A minibinder against a Nucleocytoviricota nuclease

The target was a nuclease from Nucleocytoviricota sp., or possibly one domain of it. Its binding site combined a largely hydrophobic surface of strands with neighbouring loops bearing aromatic and acidic side chains. The binder had 65 residues in three helices.

Target sequence: MNFDWSSVDNKFPIFTMEGEHLVGKCVDVYDGDTVKIVMPIVLDGKLTNKLFRWNCRINRVDTPEIRTKNKKEKDYAKVVRNALREKVLNKLVFVKCLDFDKYGRLLTELYINDDYNYENIDCDNCNDKLLNIGNWLVNNKYAKEYFGGTKLKWFIDE

Starting binder: MTEEEIEKLIAAAFFILAKLFPDDPEKLMRKFVKIVDNITDDEELKKKILKKYEKKIKKLKEKKK

In silico complex, binder last:
């Protein structure tokens, strides 16, 4: 394999997983918005035959911090982490891949199958049990919606 | 994974993709083929699944008038 290095410059594309939709296995839950997922990558439109462990962040949510000095926040962060572990740890999840963040984590939206029969997908009024994990976190008050910038405090007057 | 477990996961994946791409059945199908390959390497099962879901996508196209 010979590359034409003379044509290579800073206009070459950066590698991204943005726009990929994959199934992976959640193998670690660090806190309420940060997980590790094992899944292949896509090169030239094709799945690789190899799996990689990815540091993933659940997009558009902020959860309480595990490593805070605020005792109420730390205790609640452990509650949130445990709830997420019960939901996704060691399970297959559907992964909508976004961009990498500035810390090198893959931004994601995660969905889990709650044993729903999807043969009825044509039904306009079907209640589906498919769970968007970010929405589930917000709806249970485990997370706040987050769109970038300065994070809001979880507890005031430590 | 059992064949039943695979089929349930594939149905979930199709539902997610259909919700993400409601107006683009060609992209839906391309994404779905990739997801099926992601889930199983059983070529006979994949052919069965893709044939079934090609019919579902065709019905979705006919409803978009």
């Amino acid at each position: 394999m010979n590359f034409d290095w003379s044509s290579v410059d800073n206009k070459f594309p950066i590698f991204t997983m943005e726009g990929e939709h994959l199934v992976g296995k959640c193998v670690d839950v660090y806190d309420g918005d940060t997980v590790k997922i094992v899944m292949p990558i896509v090169l030239d439109g094709k799945l690789t035959n190899k799996l990689f462990r990815w540091n993933c962040r659940i997009n558009r949510v902020d959860t309480p911090e595990i490593r805070t000095k605020n005792k109420k926040e730390k205790d609640y962060a452990k509650v949130v982490r445990n709830a997420l572990r019960e939901k996704v740890l060691n399970k297959l999840v559907f992964v909508k891949c976004l961009d990498f963040d500035k810390y090198g984590r893959l931004l994601t939206e995660l969905y889990i199958n709650d044993d729903y029969n999807y043969e009825n997908i044509d039904c306009d009024n079907c209640n589906d049990k498919l769970l968007n994990i970010g929405n589930w976190l917000v709806n249970n008050k485990y997370a706040k919606e987050y769109f970038g910038g300065t994070k809001l405090k979880w507890f005031i007057d430590e | 994974m059992t064949e039943e477990e695979i089929e349930k996961l594939i149905a979930a994946a199709f539902f997610i993709l259909a919700k993400l791409f409601p107006d683009d059945p060609e992209k839906l199908m391309r994404k779905f083929v990739k997801i099926v390959d992601n889930i199983t390497d059983d070529e006979e099962l994949k052919k069965k699944i893709l044939k079934k879901y090609e019919k579902k996508i065709k019905k979705l196209k006919e409803k978009k008038k």

At the start, the binder's first helix lay against the target's F94, Y111 and Y118, while its second helix covered the target's H21, L22 and V23. All structures and binding outcomes described here were computed, and none was measured.

Round 1 installed A12D+I16L in the first helix, giving a binder predicted to be superior to the starting design. The binder's A12 had simply rested against the target's N113 and Y118. D12 hydrogen-bonded to both and also touched the target's F94 and L130, while L16 kept isoleucine's contacts with the target's F94, Y111 and L130. A carboxylate is a good acceptor for amide and hydroxyl donors, which may explain the gain, although the replacements were not tested apart. Both were carried forward.

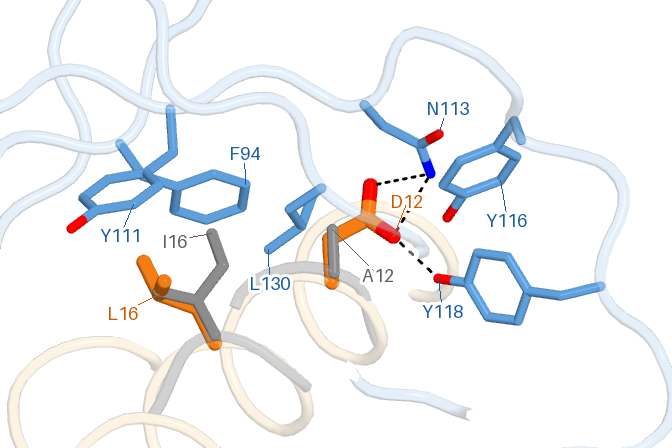
A12D+I16L beside the target's F94, Y111, N113, Y118 and L130, with old side chains gray, new ones orange and target residues blue. The close-ups each come from a single predicted structure, whose polar contacts are dashed; some don't hold up in repeat predictions, and the text doesn't count them.

In round 2, A11R was likely beneficial for binding relative to the best design so far. In that design, the alanine on the first helix had no steady partner. Arginine, long and positively charged, reached the target's loops to form a hydrogen bond with Y116 and a salt bridge with D128. It was kept.

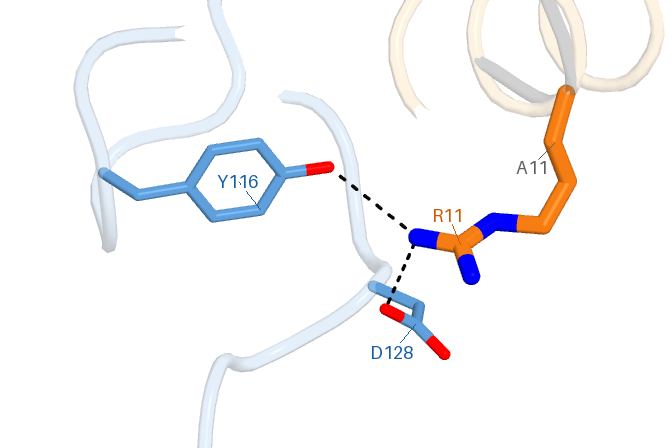
A11R with the target's Y116 and D128, the old binder laid onto the new pose.

Round 3 tried K19R, and modelled binding was impaired. The lysine, also on the first helix, had no consistent contact, whereas arginine hydrogen-bonded to the backbone of the target's N127. The binder's F15 gained some packing, but its R11 lost the salt bridge to the target's D128, perhaps because two arginines crowded one loop. K19 stayed.

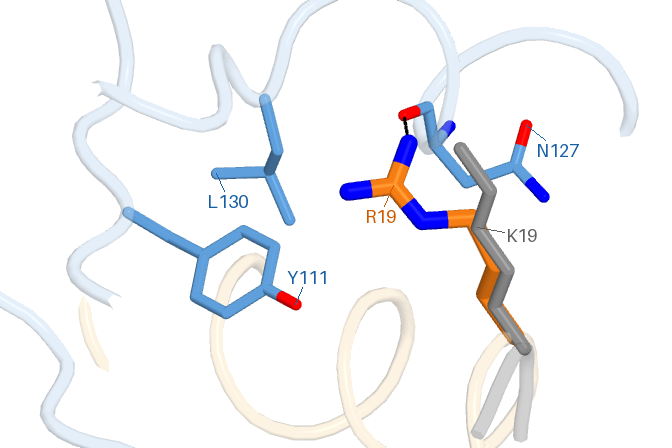
K19R near the target's Y111, N127 and L130.

As a result of R11F+L20D+N38Q in round 4, predicted affinity was lost. Phenylalanine traded the arginine's polar bonds for packing against the target's I121 and C126. Near the end of the first helix, D20 bonded to the target's H21 and K96, where leucine had only grazed H21 and Y111. On the second helix, Q38 kept asparagine's hydrogen bond to the backbone of the target's V23. Losing the arginine was a plausible cause, but the binder also shifted as a whole. The set was dropped.

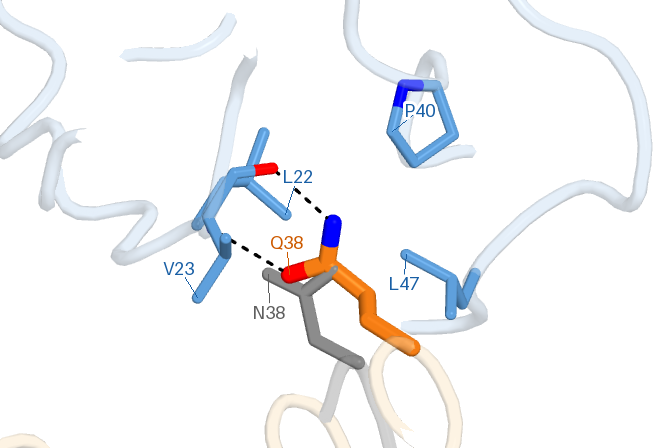
N38Q with the target's L22, V23, P40 and L47.

With K27E+K31R+N38Q on the second helix, round 5 produced what was expected to be an inferior binder. Position 27 had no steady partner with either charge. R31 retained lysine's hydrogen bond to the backbone of the target's G19 but lost its contacts with the target's H21, and Q38 added packing on the target's P40. The binder's R11 salt bridge and some packing by its K34 and I35 also disappeared. No single cause stood out, and nothing was kept.

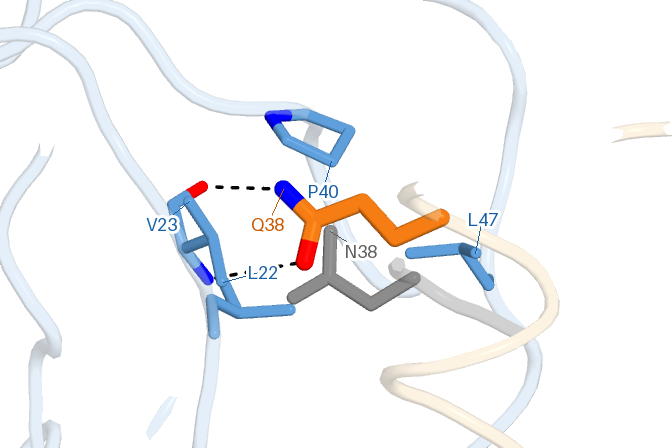
N38Q beside the target's L22, V23, P40 and L47.

Round 6 tested L20D alone, which was likely neutral for binding. Aspartate again replaced a glancing contact with a hydrogen bond to the target's H21 and a salt bridge to its K96. However, the binder's K31 lost its own bond to that histidine, and its R11 lost the bridge to the target's D128. Gains and losses may have cancelled, and the best design so far was unchanged.

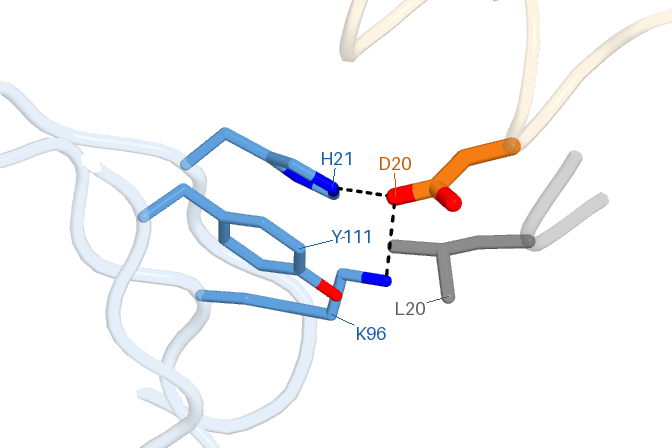
L20D with the target's H21, K96 and Y111.

In round 7, the E5R+L9E variant was predicted to bind far more weakly. Early in the first helix, E5 had lain against the target's Y118, E119 and I121 and bonded to the backbone of its N120, while L9 sat between the target's F94 and Y118. The variant could not be placed reliably, so its contacts were unknown. Burying a charge between aromatic rings is usually costly, though the charge reversal at position 5 could also have mattered. Both were discarded.

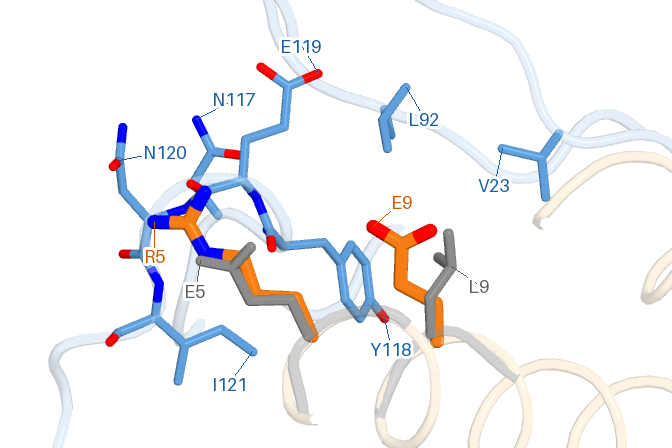
E5R+L9E laid onto the earlier design's pose, near the target's L92, Y118, E119, N120 and I121.

With K8P in round 8, computed affinity fell. Lysine had packed against the target's Y116 and I121, and proline held neither contact. Proline also lacks a backbone amide hydrogen, so it may have disturbed the first helix. K8 remained.

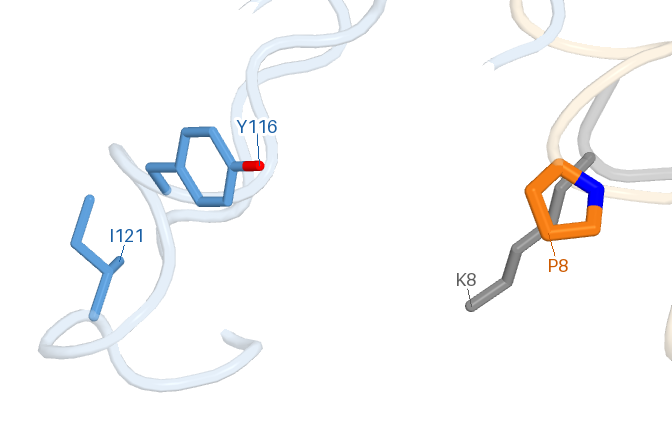
K8P with the target's Y116 and I121.

Round 9 installed F15A+L20D+D23N, and the model indicated a superior binder. Alanine gave up the first-helix phenylalanine's contact with the target's L130, D20 again bonded to the target's H21 and K96, and loop position 23 had no steady partner before or after. The binder's K31 left the target's H21 for a salt bridge with its E20. Since L20D alone had been neutral, the gain presumably needed at least one of the other replacements, though the contacts did not show how. All three were carried forward.

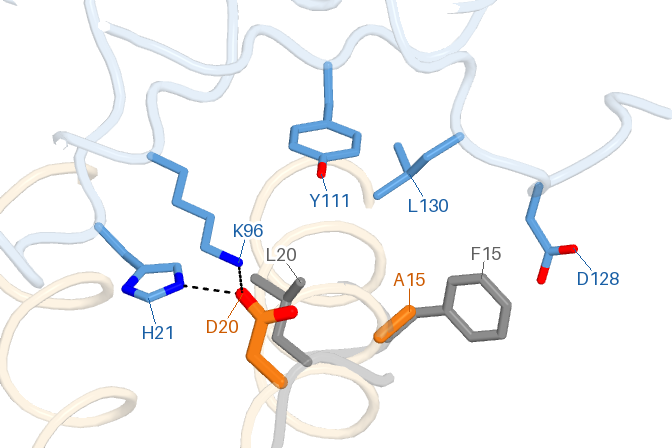
F15A+L20D with the target's H21, K96, Y111, D128 and L130.

In round 10, D12N+L17I was likely highly detrimental relative to this new best design so far. Asparagine kept some packing but made none of aspartate's hydrogen bonds to the target's N113, Y116 and Y118. Isoleucine touched the target's H21, as leucine had. The binder's M1 and E5 also slipped off the target's Y118. This suggested that the carboxylate anchored the helix, although L17I may have contributed. Neither was kept.

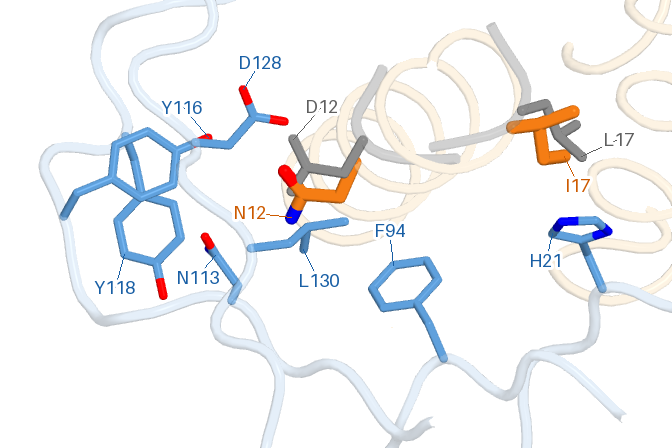
D12N+L17I with the target's H21, F94, N113, Y116, Y118 and L130.

Round 11 tried K31R+N38Q, and predicted binding was about unchanged. R31 held the backbone of the target's G19 but lacked lysine's salt bridge to its E20. Q38 matched asparagine's contacts with the target's V23, P40 and L47. The pair seemed tolerable in this setting but was not adopted.

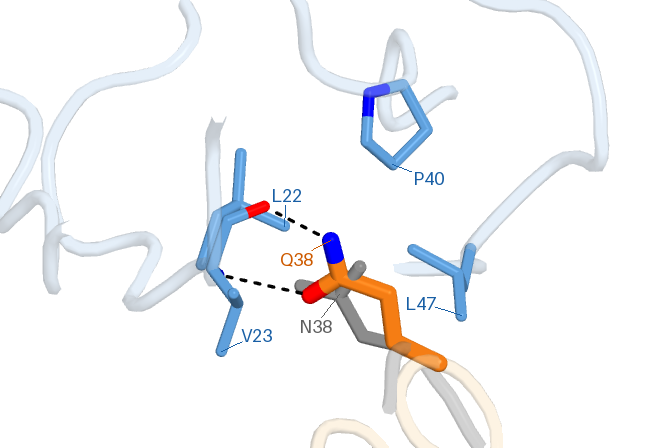
N38Q against the target's L22, V23, P40 and L47.

As a result of L9F+F21Y in round 12, much of the predicted affinity was lost. F9 touched the target's L92 and F94 but gave up leucine's contact with its Y118, as did the binder's M1 and E5. In the loop after the first helix, tyrosine packed on the target's H21 just as phenylalanine had. The larger side chain at position 9 may have pushed the helix away, but its effect was not isolated. The pair was dropped.

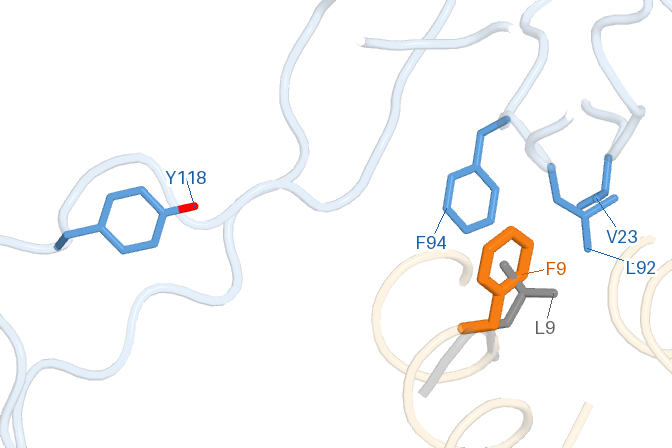
L9F with the target's V23, L92, F94 and Y118.

Round 13 installed L9I+R11Y+I35A, yielding a binder expected to be far inferior. I9 kept the target's F94 but lost its Y118. Y11 exchanged arginine's contacts with the target's Y116 and D128 for packing on Y118 and I121. On the second helix, alanine no longer reached the target's H21, L22 and V23. The binder shifted, and any of these losses could have been responsible. None of the replacements was retained.

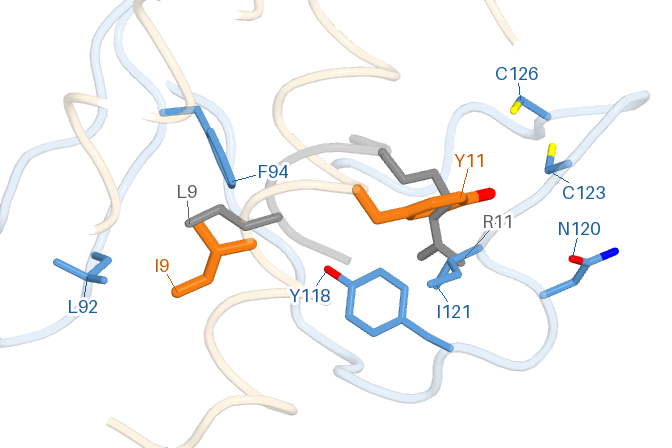
L9I+R11Y with the target's L92, F94, Y118 and I121.

In round 14, M1N+D37Y was likely detrimental to binding. The binder's N-terminal methionine had packed against the target's L92, Y118 and E119, whereas the shorter, polar asparagine only brushed L92 and E119. Position 37 on the second helix skimmed the target's L47 either way. Lost N-terminal packing was one plausible cause, though the binder's K31 also lost its salt bridge. Both replacements were set aside.

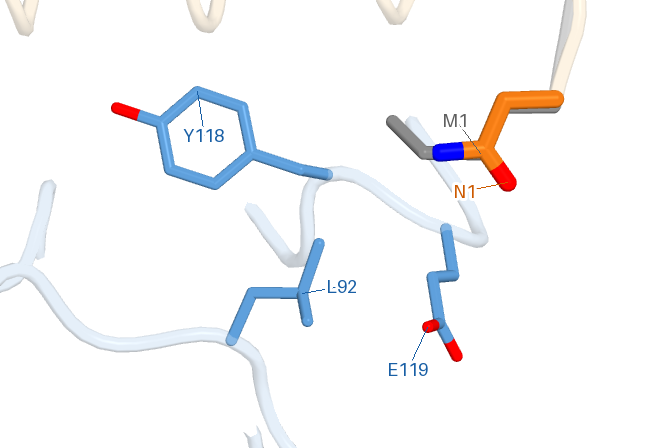
M1N with the target's L92, Y118 and E119.

In round 15, modelled binding of the L16I+K34R variant was severely impaired. I16 touched the same target residues as leucine. On the second helix, R34 kept lysine's bonds to the target's E20 and the backbone of its G45, and added packing on its V42 and L47. These local contacts did not explain the drop, although the binder's M1 and E5 lost contacts with the loop around the target's E119. The variant was discarded.

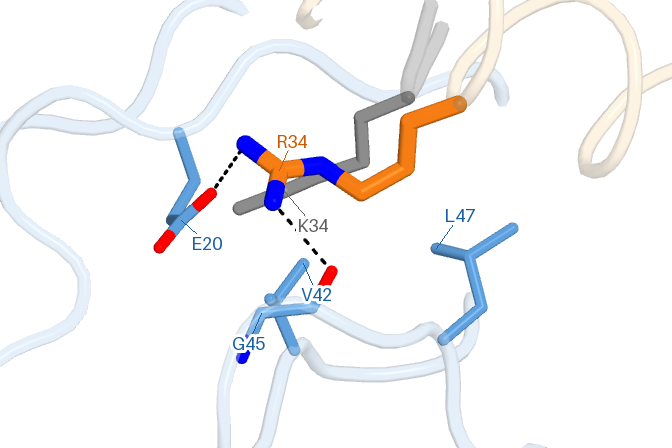
K34R with the target's E20, V42, G45 and L47.

With L17M in round 16, computed affinity was lost. Both side chains packed from the first helix onto the target's H21, so the contacts offered little explanation. The more flexible methionine may have fitted less snugly. L17 stayed.

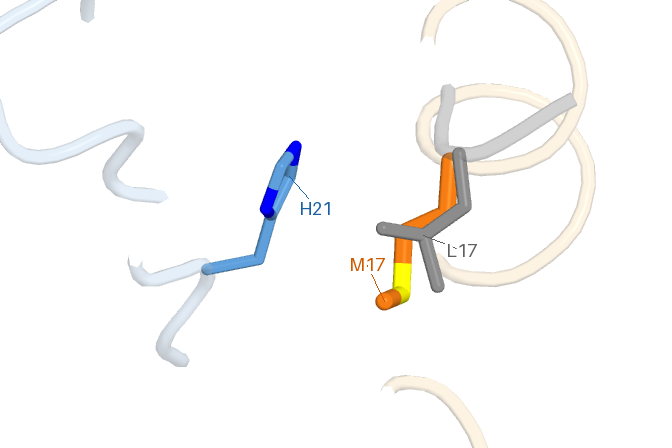
L17M with the target's H21.

Round 17 installed K34N, which gave a predicted inferior binder. Asparagine preserved the hydrogen bond to the backbone of the target's G45 but, being uncharged, could not keep the salt bridge to its E20. That loss probably mattered, and the binder's D12 also lost its bond to the target's Y116. K34 remained.

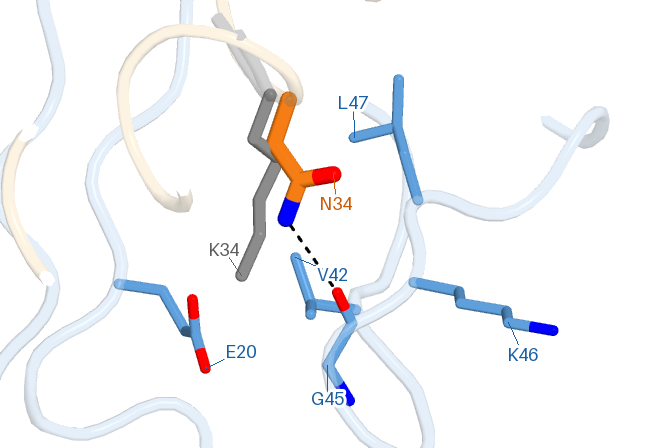
K34N with the target's E20, V42, G45, K46 and L47.

The best design overall came from round 9 and carried A11R+A12D+F15A+I16L+L20D+D23N. It had a confidently modelled interface and was predicted to bind far better than the start.

Final binder: MTEEEIEKLIRDAFALLAKDFPNDPEKLMRKFVKIVDNITDDEELKKKILKKYEKKIKKLKEKKK

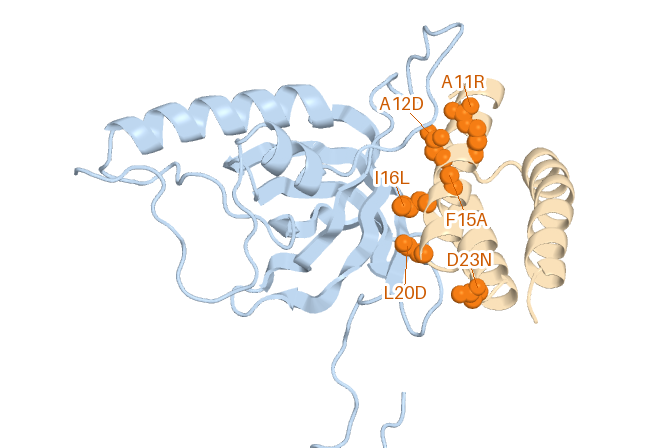
The final complex, with the target pale blue, the binder pale orange and side chains that differ from the start as orange spheres.

The predictions favored a first helix with aspartate at binder position 12, accepting hydrogen bonds from the target's N113, Y116 and Y118, and arginine at 11, reaching the target's Y116 and D128. Leucines at binder positions 9, 16 and 17 suited the surface around the target's F94 and H21, while the binder's M1, E5 and K8 lay along the loop around the target's Y118. Aspartate at binder position 20 paired with the target's K96, but appeared in an improved design only alongside F15A+D23N. On the second helix, the predictions favored isoleucine at 35 over the target's strand, an amide at 38 for the backbone of the target's V23, and lysine at 34 for the target's E20.

They argued against proline at binder position 8, arginine at 19, methionine at 17 and asparagine at 34. Variants that replaced the binder's L9 or D12, or put an aromatic ring at 11, also fared worse, though always with other replacements present. Wherever the binder's N-terminal end lost its packing on the target's Y118, predicted binding suffered.